# Nanobody substitutions against a TRASH domain-containing protein

A phenylalanine on one strand of the target, a TRASH domain-containing protein, met both framework and CDR3 side chains of the starting nanobody. All structures and binding changes described here were computed, and none was measured.

Target sequence: MWENNRGTGELVAKDPVCGMFVDEKKTKFKSVYQGRDYFFCSAGCKKIFDKYPEKCLEEKSSSCCRC

Starting nanobody: QVQLQESGGGLVQAGGSLRLSCAASGSISGPHDDGWYRQAPGKEREFVAGINDGGRTLYADSVKGRFTISRDNAKNTVYLQMNSLKPEDTAVYYCAVLIRLDLPGSSVGLYYWAYWGQGTQVTVSS

Predicted starting complex, target first:
């Protein structure tokens, strides 16, 4: 599995569109919104976020966050 | 610092229900999100359901309407109620606690220190 030591966590970024974890150092899909970096698993998720960033960050609306 | 223990998995017939629990031990201070992920044989781990610090929920399309995530903060426990189970739901289910790291001054949004459980097997027979 991905952990060898119980209680040891890991640093992850979360794609605001689909909820998947991404390695910020390996993904090429990134946007800056309101002075903060957001990372994505795919170009599709980035495109959705760039069109409706406020909806993707509200977490109430599922219509924006389709993966 | 945080250890997670899933329970509630098992074998169930299609159309049945299961309720998974994820109890957290150790110190959880500050804002955090909770989530459930699953991994079927030969597939990548996928997001199932999440609940943020403010109580808002998000579901994968494949489970929306059938699964419900909830949290009992007094018990440091997160639940996944799984109804109308299908053979396609067969997987090892992992809970996650996601400690928010996007503090004031941070240049990264949605950035976390994630703790994972060991997983609980859910098998849905036809």
């Amino acid at each position: 599995m991905w952990e060898n030591n119980r209680g040891t966590g890991e640093l992850v970024a979360k794609d605001p569109v689909c909820g998947m974890f991404v390695d910020e150092k390996k993904t090429k899909f990134k946007s800056v919104y309101q002075g903060r970096d957001y990372f994505f698993c795919s170009a599709g998720c980035k495109k959705i976020f760039d069109k409706y960033p406020e909806k993707c960050l509200e977490e109430k609306s599922s219509s924006c966050c389709r993966c | 610092q945080v250890q997670l223990q899933e329970s509630g998995g098992g074998l169930v017939q299609a159309g049945g229900s299961l309720r998974l629990s994820c109890a957290a031990s150790g110190s959880i201070s500050g804002p955090h999100d909770d989530g459930w992920y699953r991994q079927a044989p030969g597939k990548e781990r996928e997001f199932v359901a999440g609940i943020n610090d403010g109580g808002r929920t998000l579901y994968a399309d494949s489970v929306k309407g059938r699964f419900t995530i909830s949290r009992d903060n007094a018990k440091n426990t997160v639940y996944l109620q799984m109804n109308s189970l299908k053979p396609e739901d067969t997987a090892v289910y992992y809970c996650a606690v996601l400690i928010r790291l996007d503090l004031p001054g941070s240049s990264v949004g949605l950035y976390y220190w994630a703790y994972w459980g060991q997983g609980t097997q859910v098998t849905v027979s036809s």

Numbering ran sequentially along each chain, without an antibody scheme. That phenylalanine, target F21, touched binder Y37, L98 and W116, while CDR3 formed backbone hydrogen bonds with target strand residues E10, V12, K14 and D37. Each mutant was built from and compared with the best design so far, called the reference.

## Y111G

Y111G in CDR3 improved predicted binding and became the reference. The tyrosine had lain against target L11, V12 and A13 and hydrogen-bonded to E24, whereas glycine only grazed V12. Elsewhere, binder D33 gained a salt bridge to target K14, and binder Y112 and A114 reached target F21 and V12, respectively, although hydrogen bonds to target G19 and E59 disappeared. Removing the ring may have let the interface settle differently.

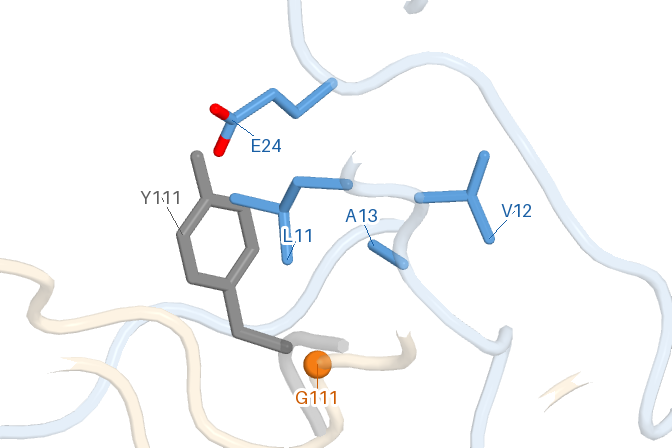
Y111G beside target L11, V12, A13 and E24, with the old side chain gray, the new residue orange and target residues blue. In every panel, a dashed line is a polar contact in that particular model; the text counts only contacts that most of the models share.

## S106G

Predicted binding was essentially unchanged by S106G, which was not kept. This CDR3 serine had made no stable target contact. Glycine added a backbone hydrogen bond to target G35, but binder S107 lost a hydrogen bond to target D37, and the two effects may have cancelled.

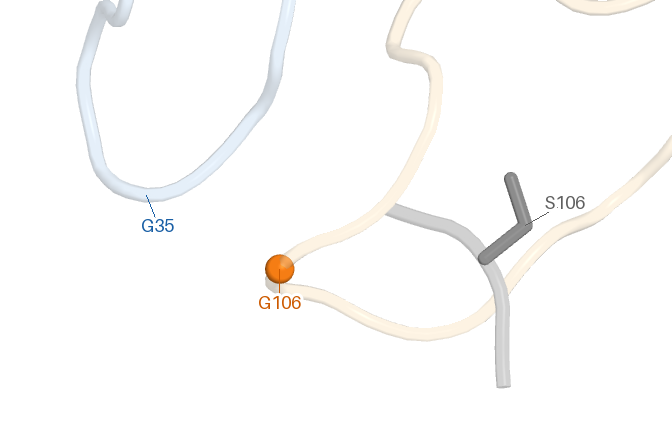
S106G near target G35, with the old binder superimposed on the new pose.

## G109L

G109L caused a large predicted loss and was discarded. The CDR3 glycine had paired its backbone with target D37. The mutant could not be placed reliably, so its contacts were unknown, but a side chain here may crowd the paired strands.

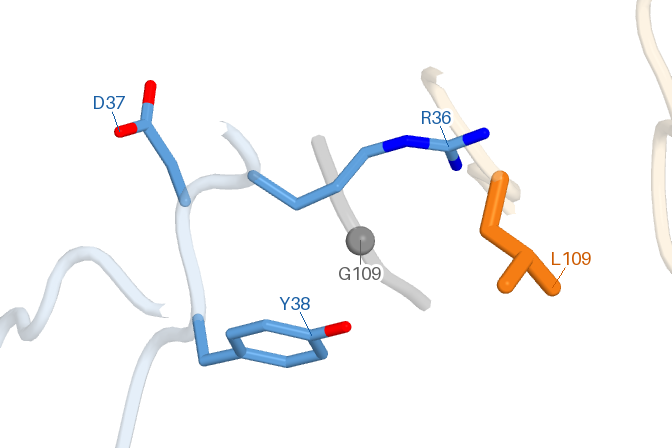
G109L overlaid on the earlier pose, beside target R36, D37 and Y38.

## R56Y and L110Y

Together, R56Y in CDR2 and L110Y in CDR3 sharply reduced predicted binding, and neither was retained. Binder R56 had touched target S62, while binder L110 had bonded to the backbone of target K14 and nestled among K14, P16 and Y38. Tyrosine may be too bulky for that niche, but with no dependable pose and two substitutions, the cause remained open.

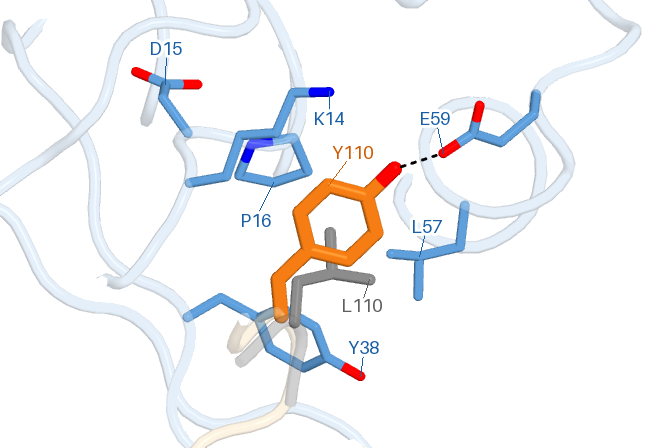
L110Y among target K14, D15, P16, Y38, L57 and E59.

## L58W and W113Q

Combining L58W in CDR2 with W113Q in CDR3 left predicted binding about the same, and the reference stood. Binder residue 58 exchanged target G19 and M20 for C18. Binder W113 had covered target G9, E10 and L11, whereas glutamine reached only G9, and binder Y115 lost target T8. Either the large ring at 113 was dispensable or the substitutions offset each other.

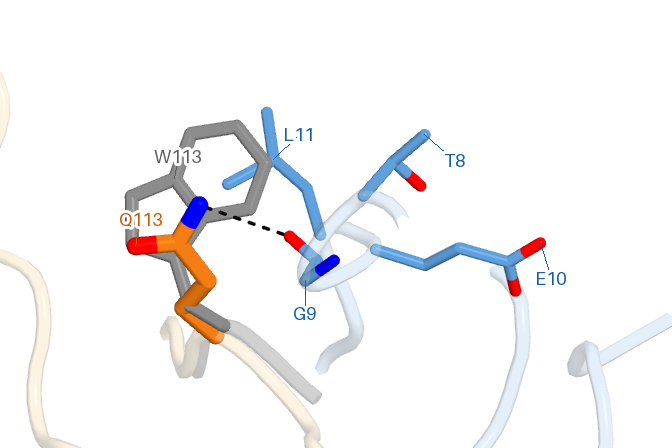
W113Q alongside target T8, G9, E10 and L11.

## L98I

L98I in CDR3 was predicted to weaken binding greatly and was dropped. Leucine had rested against target F21, and the mutant gave no trustworthy pose. Isoleucine is the same size but branches next to the backbone, which suggested that shape mattered here as well as hydrophobicity.

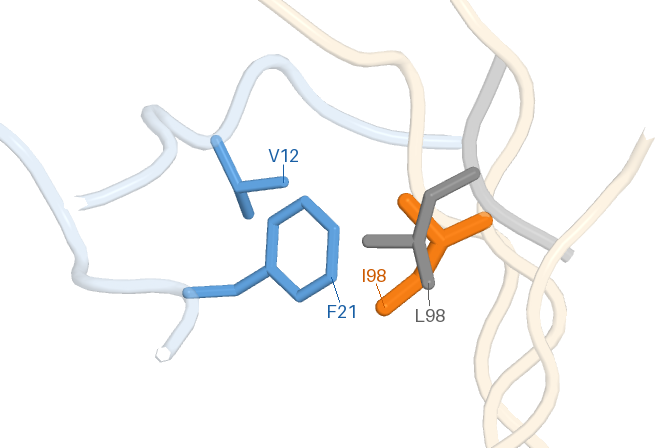
L98I with target V12 and F21.

## S107L

A predicted loss followed S107L in CDR3, so serine stayed. Both residues paired with the backbone of target D37, but only serine made a further hydrogen bond to it. Replacing a hydroxyl with a hydrocarbon beside this acidic residue probably explained the cost.

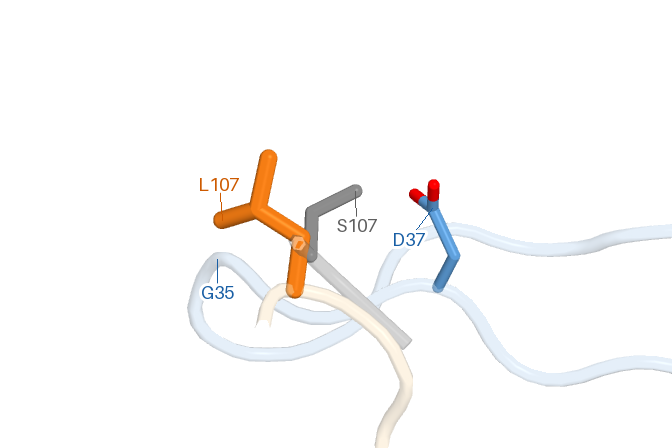
S107L next to target G35 and D37.

## L110E

L110E reduced predicted binding and was not adopted. Leucine had supplied a nonpolar surface to target P16, Y38 and the side chain of K14. A carboxylate would probably be costly to bury there, even near a lysine, although the mutant's placement was too uncertain to show this.

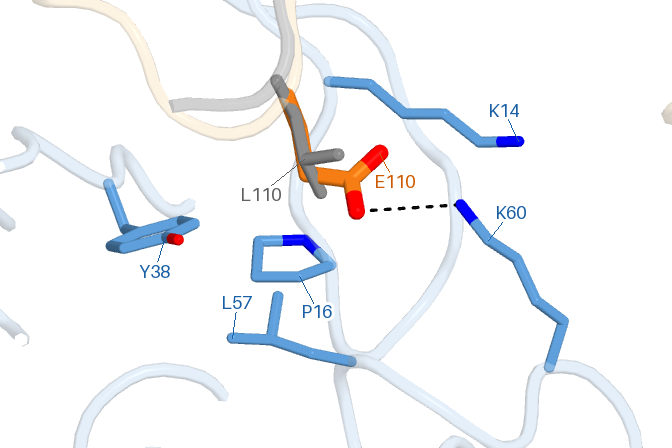
L110E with target K14, P16, Y38, L57 and K60.

## Y112D

With Y112D in CDR3, predicted binding was roughly unchanged, and the reference was kept. Tyrosine had paired with the backbone of target V12 and leaned on K14 and F21, while aspartate held no consistent contact. The nanobody adopted a different pose, however, so the result did not show that tyrosine was expendable in the original one.

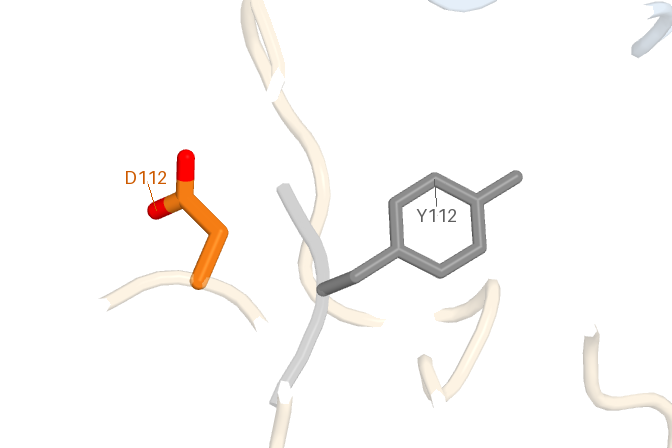
Y112D with the old binder superimposed on the new pose and no target residue near enough to draw.

## L98F

L98F produced a large predicted gain and became the reference. Leucine had touched target F21 alone, whereas phenylalanine contacted both V12 and F21. Its broad, flat ring probably covered this hydrophobic patch more completely.

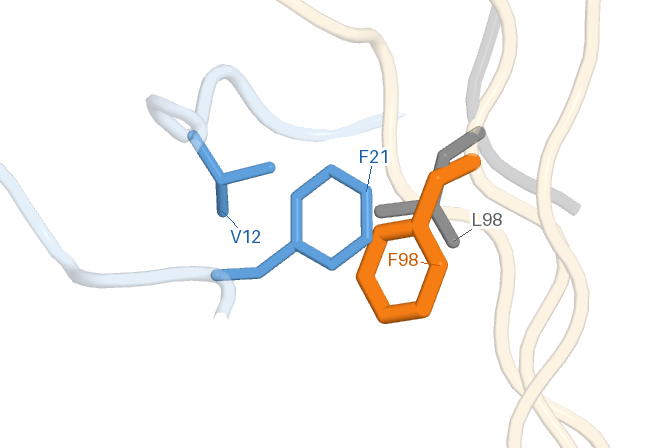
L98F beside target V12 and F21.

## G111L and W113L

The pair G111L and W113L was predicted to strengthen binding, and both entered the reference. Where glycine had only brushed target V12, binder L111 now lay against target L11. The leucine at 113 kept the tryptophan's contacts with target G9 and L11 but gave up E10. Two aliphatic side chains may enclose target L11 well, though neither substitution could be credited alone.

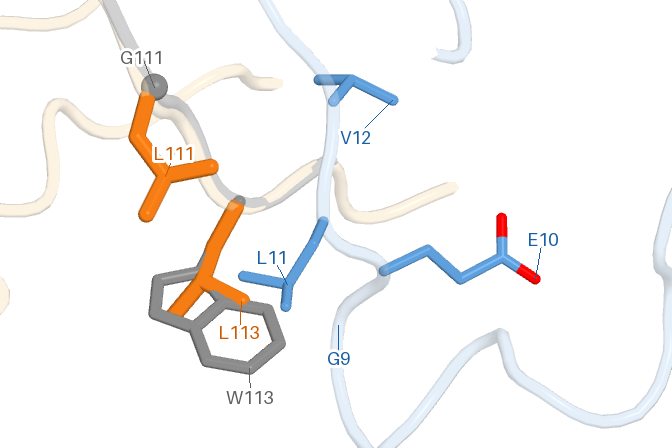
G111L and W113L along target G9, E10, L11 and V12.

## L101I and Y112R

Predicted binding was reduced by the CDR3 pair L101I and Y112R, which was set aside. Binder residue 101 lost a marginal contact with target L11, which binder L103 now touched. Arginine preserved the tyrosine's backbone bond and packing but brought a positive charge close to target K14. Repulsion was a plausible cause, though its effect was not separated from that of L101I.

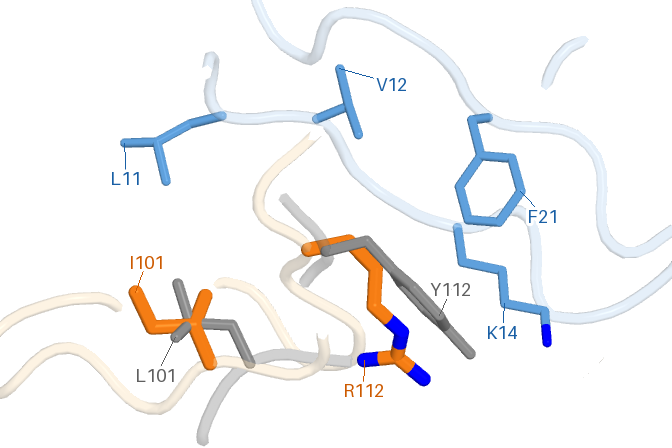
L101I and Y112R with target L11, V12, K14 and F21.

## G109R

G109R weakened predicted binding, so glycine remained. Arginine kept the backbone bond to target D37 and added packing against R36 and Y38, while binder R45 and W116 picked up target W2. It also placed a like charge beside target R36. Repulsion may have contributed, but the earlier loss with uncharged leucine suggested that space or backbone geometry also favored glycine.

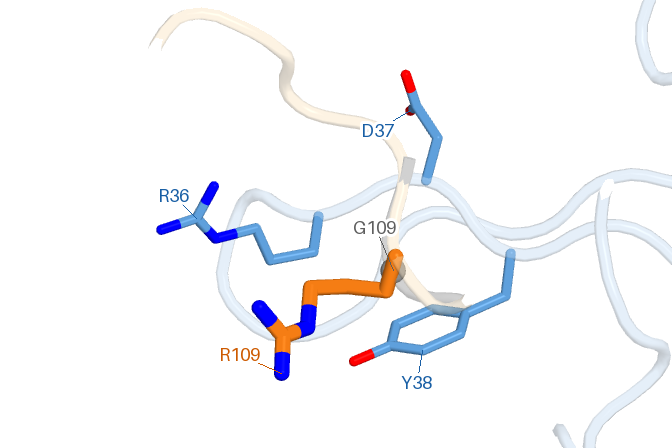
G109R beside target R36, D37 and Y38.

## L111F

L111F gave a predicted loss and was not carried forward. Phenylalanine retained target L11 and added V12, and binder R45 gained target W2, so the contacts did not explain the result. Together with the earlier gain on removing tyrosine, it suggested that aromatic rings fitted this position poorly.

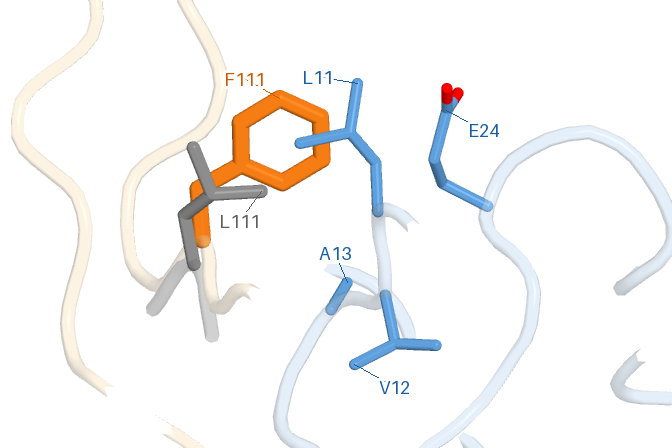
L111F near target L11, V12, A13 and E24.

## L111I and Y112Q

Introducing L111I with Y112Q greatly reduced predicted binding, leaving the reference in place. Isoleucine still touched target L11, and glutamine kept the backbone bond to target V12 and contact with K14 but lost F21. Binder D33 also left target F21, binder S107 lost a hydrogen bond to target D37, and binder L110 traded packing on target K14 for L57. A new contact between binder Y37 and target F21 apparently did not compensate. Either substitution could have driven these shifts.

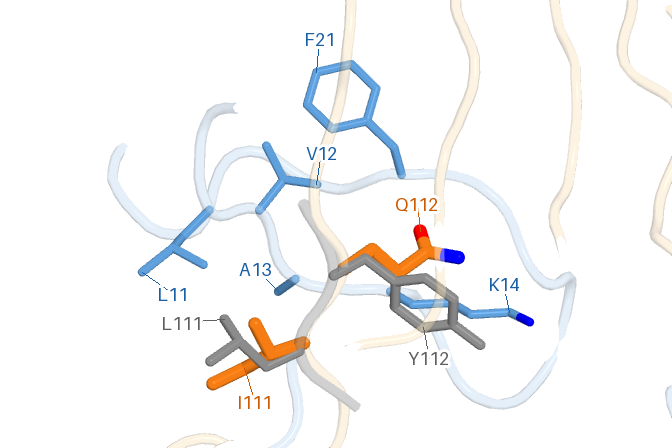
L111I and Y112Q with target L11, V12, A13, K14 and F21.

## F98V

F98V brought a large predicted loss and was rejected. Valine still touched target F21 but no longer reached V12, while binder D33 and F47 lost target F21 and M20, respectively. Like isoleucine, valine branches at the β-carbon, and it probably lacked the shape and reach to span the patch.

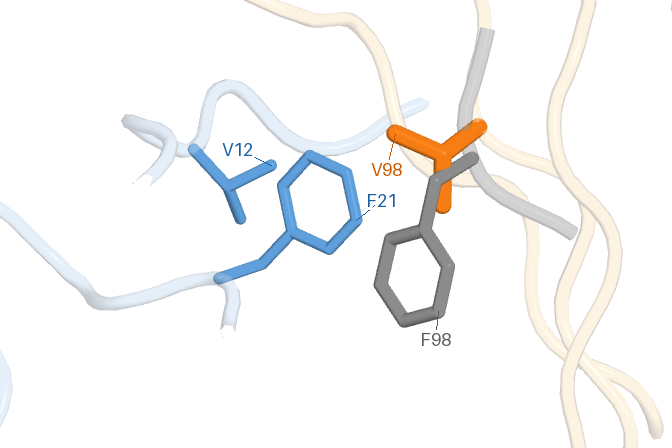
F98V with target V12 and F21.

## L98F, Y111L and W113L combined

The best design differed from the start by L98F, Y111L (reached through glycine) and W113L. Its predicted binding was greatly improved, and its interface was modelled with confidence.

Final nanobody: QVQLQESGGGLVQAGGSLRLSCAASGSISGPHDDGWYRQAPGKEREFVAGINDGGRTLYADSVKGRFTISRDNAKNTVYLQMNSLKPEDTAVYYCAVFIRLDLPGSSVGLLYLAYWGQGTQVTVSS

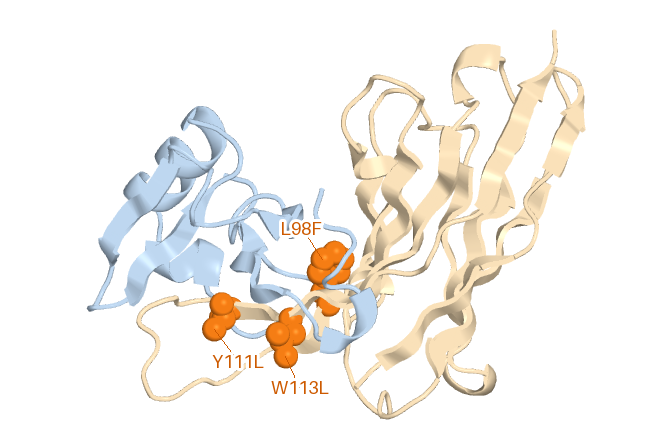
The final complex, with the target pale blue, the binder pale orange and side chains that differ from the start as orange spheres.

Overall, the predictions favored a CDR3 whose backbone paired with target E10, V12 and K14 through binder positions 114, 112 and 110, and with target D37 through 107 and 109. The clearest side-chain preference was phenylalanine at 98, spanning target V12 and F21. Leucines at 111 and 113 were favored as a pair around target L11, as were leucine at 110 against target P16 and Y38, serine at 107 beside target D37, and glycine at 109. Tyrosine at 112 covered target K14 and F21 in this pose, although its necessity was not established.

The predictions disfavored β-branched residues at binder position 98, leucine at 107, bulky side chains at 109, an acid at 110 and aromatic rings at 111. More tentatively, they argued against placing positive charge beside target K14 or R36.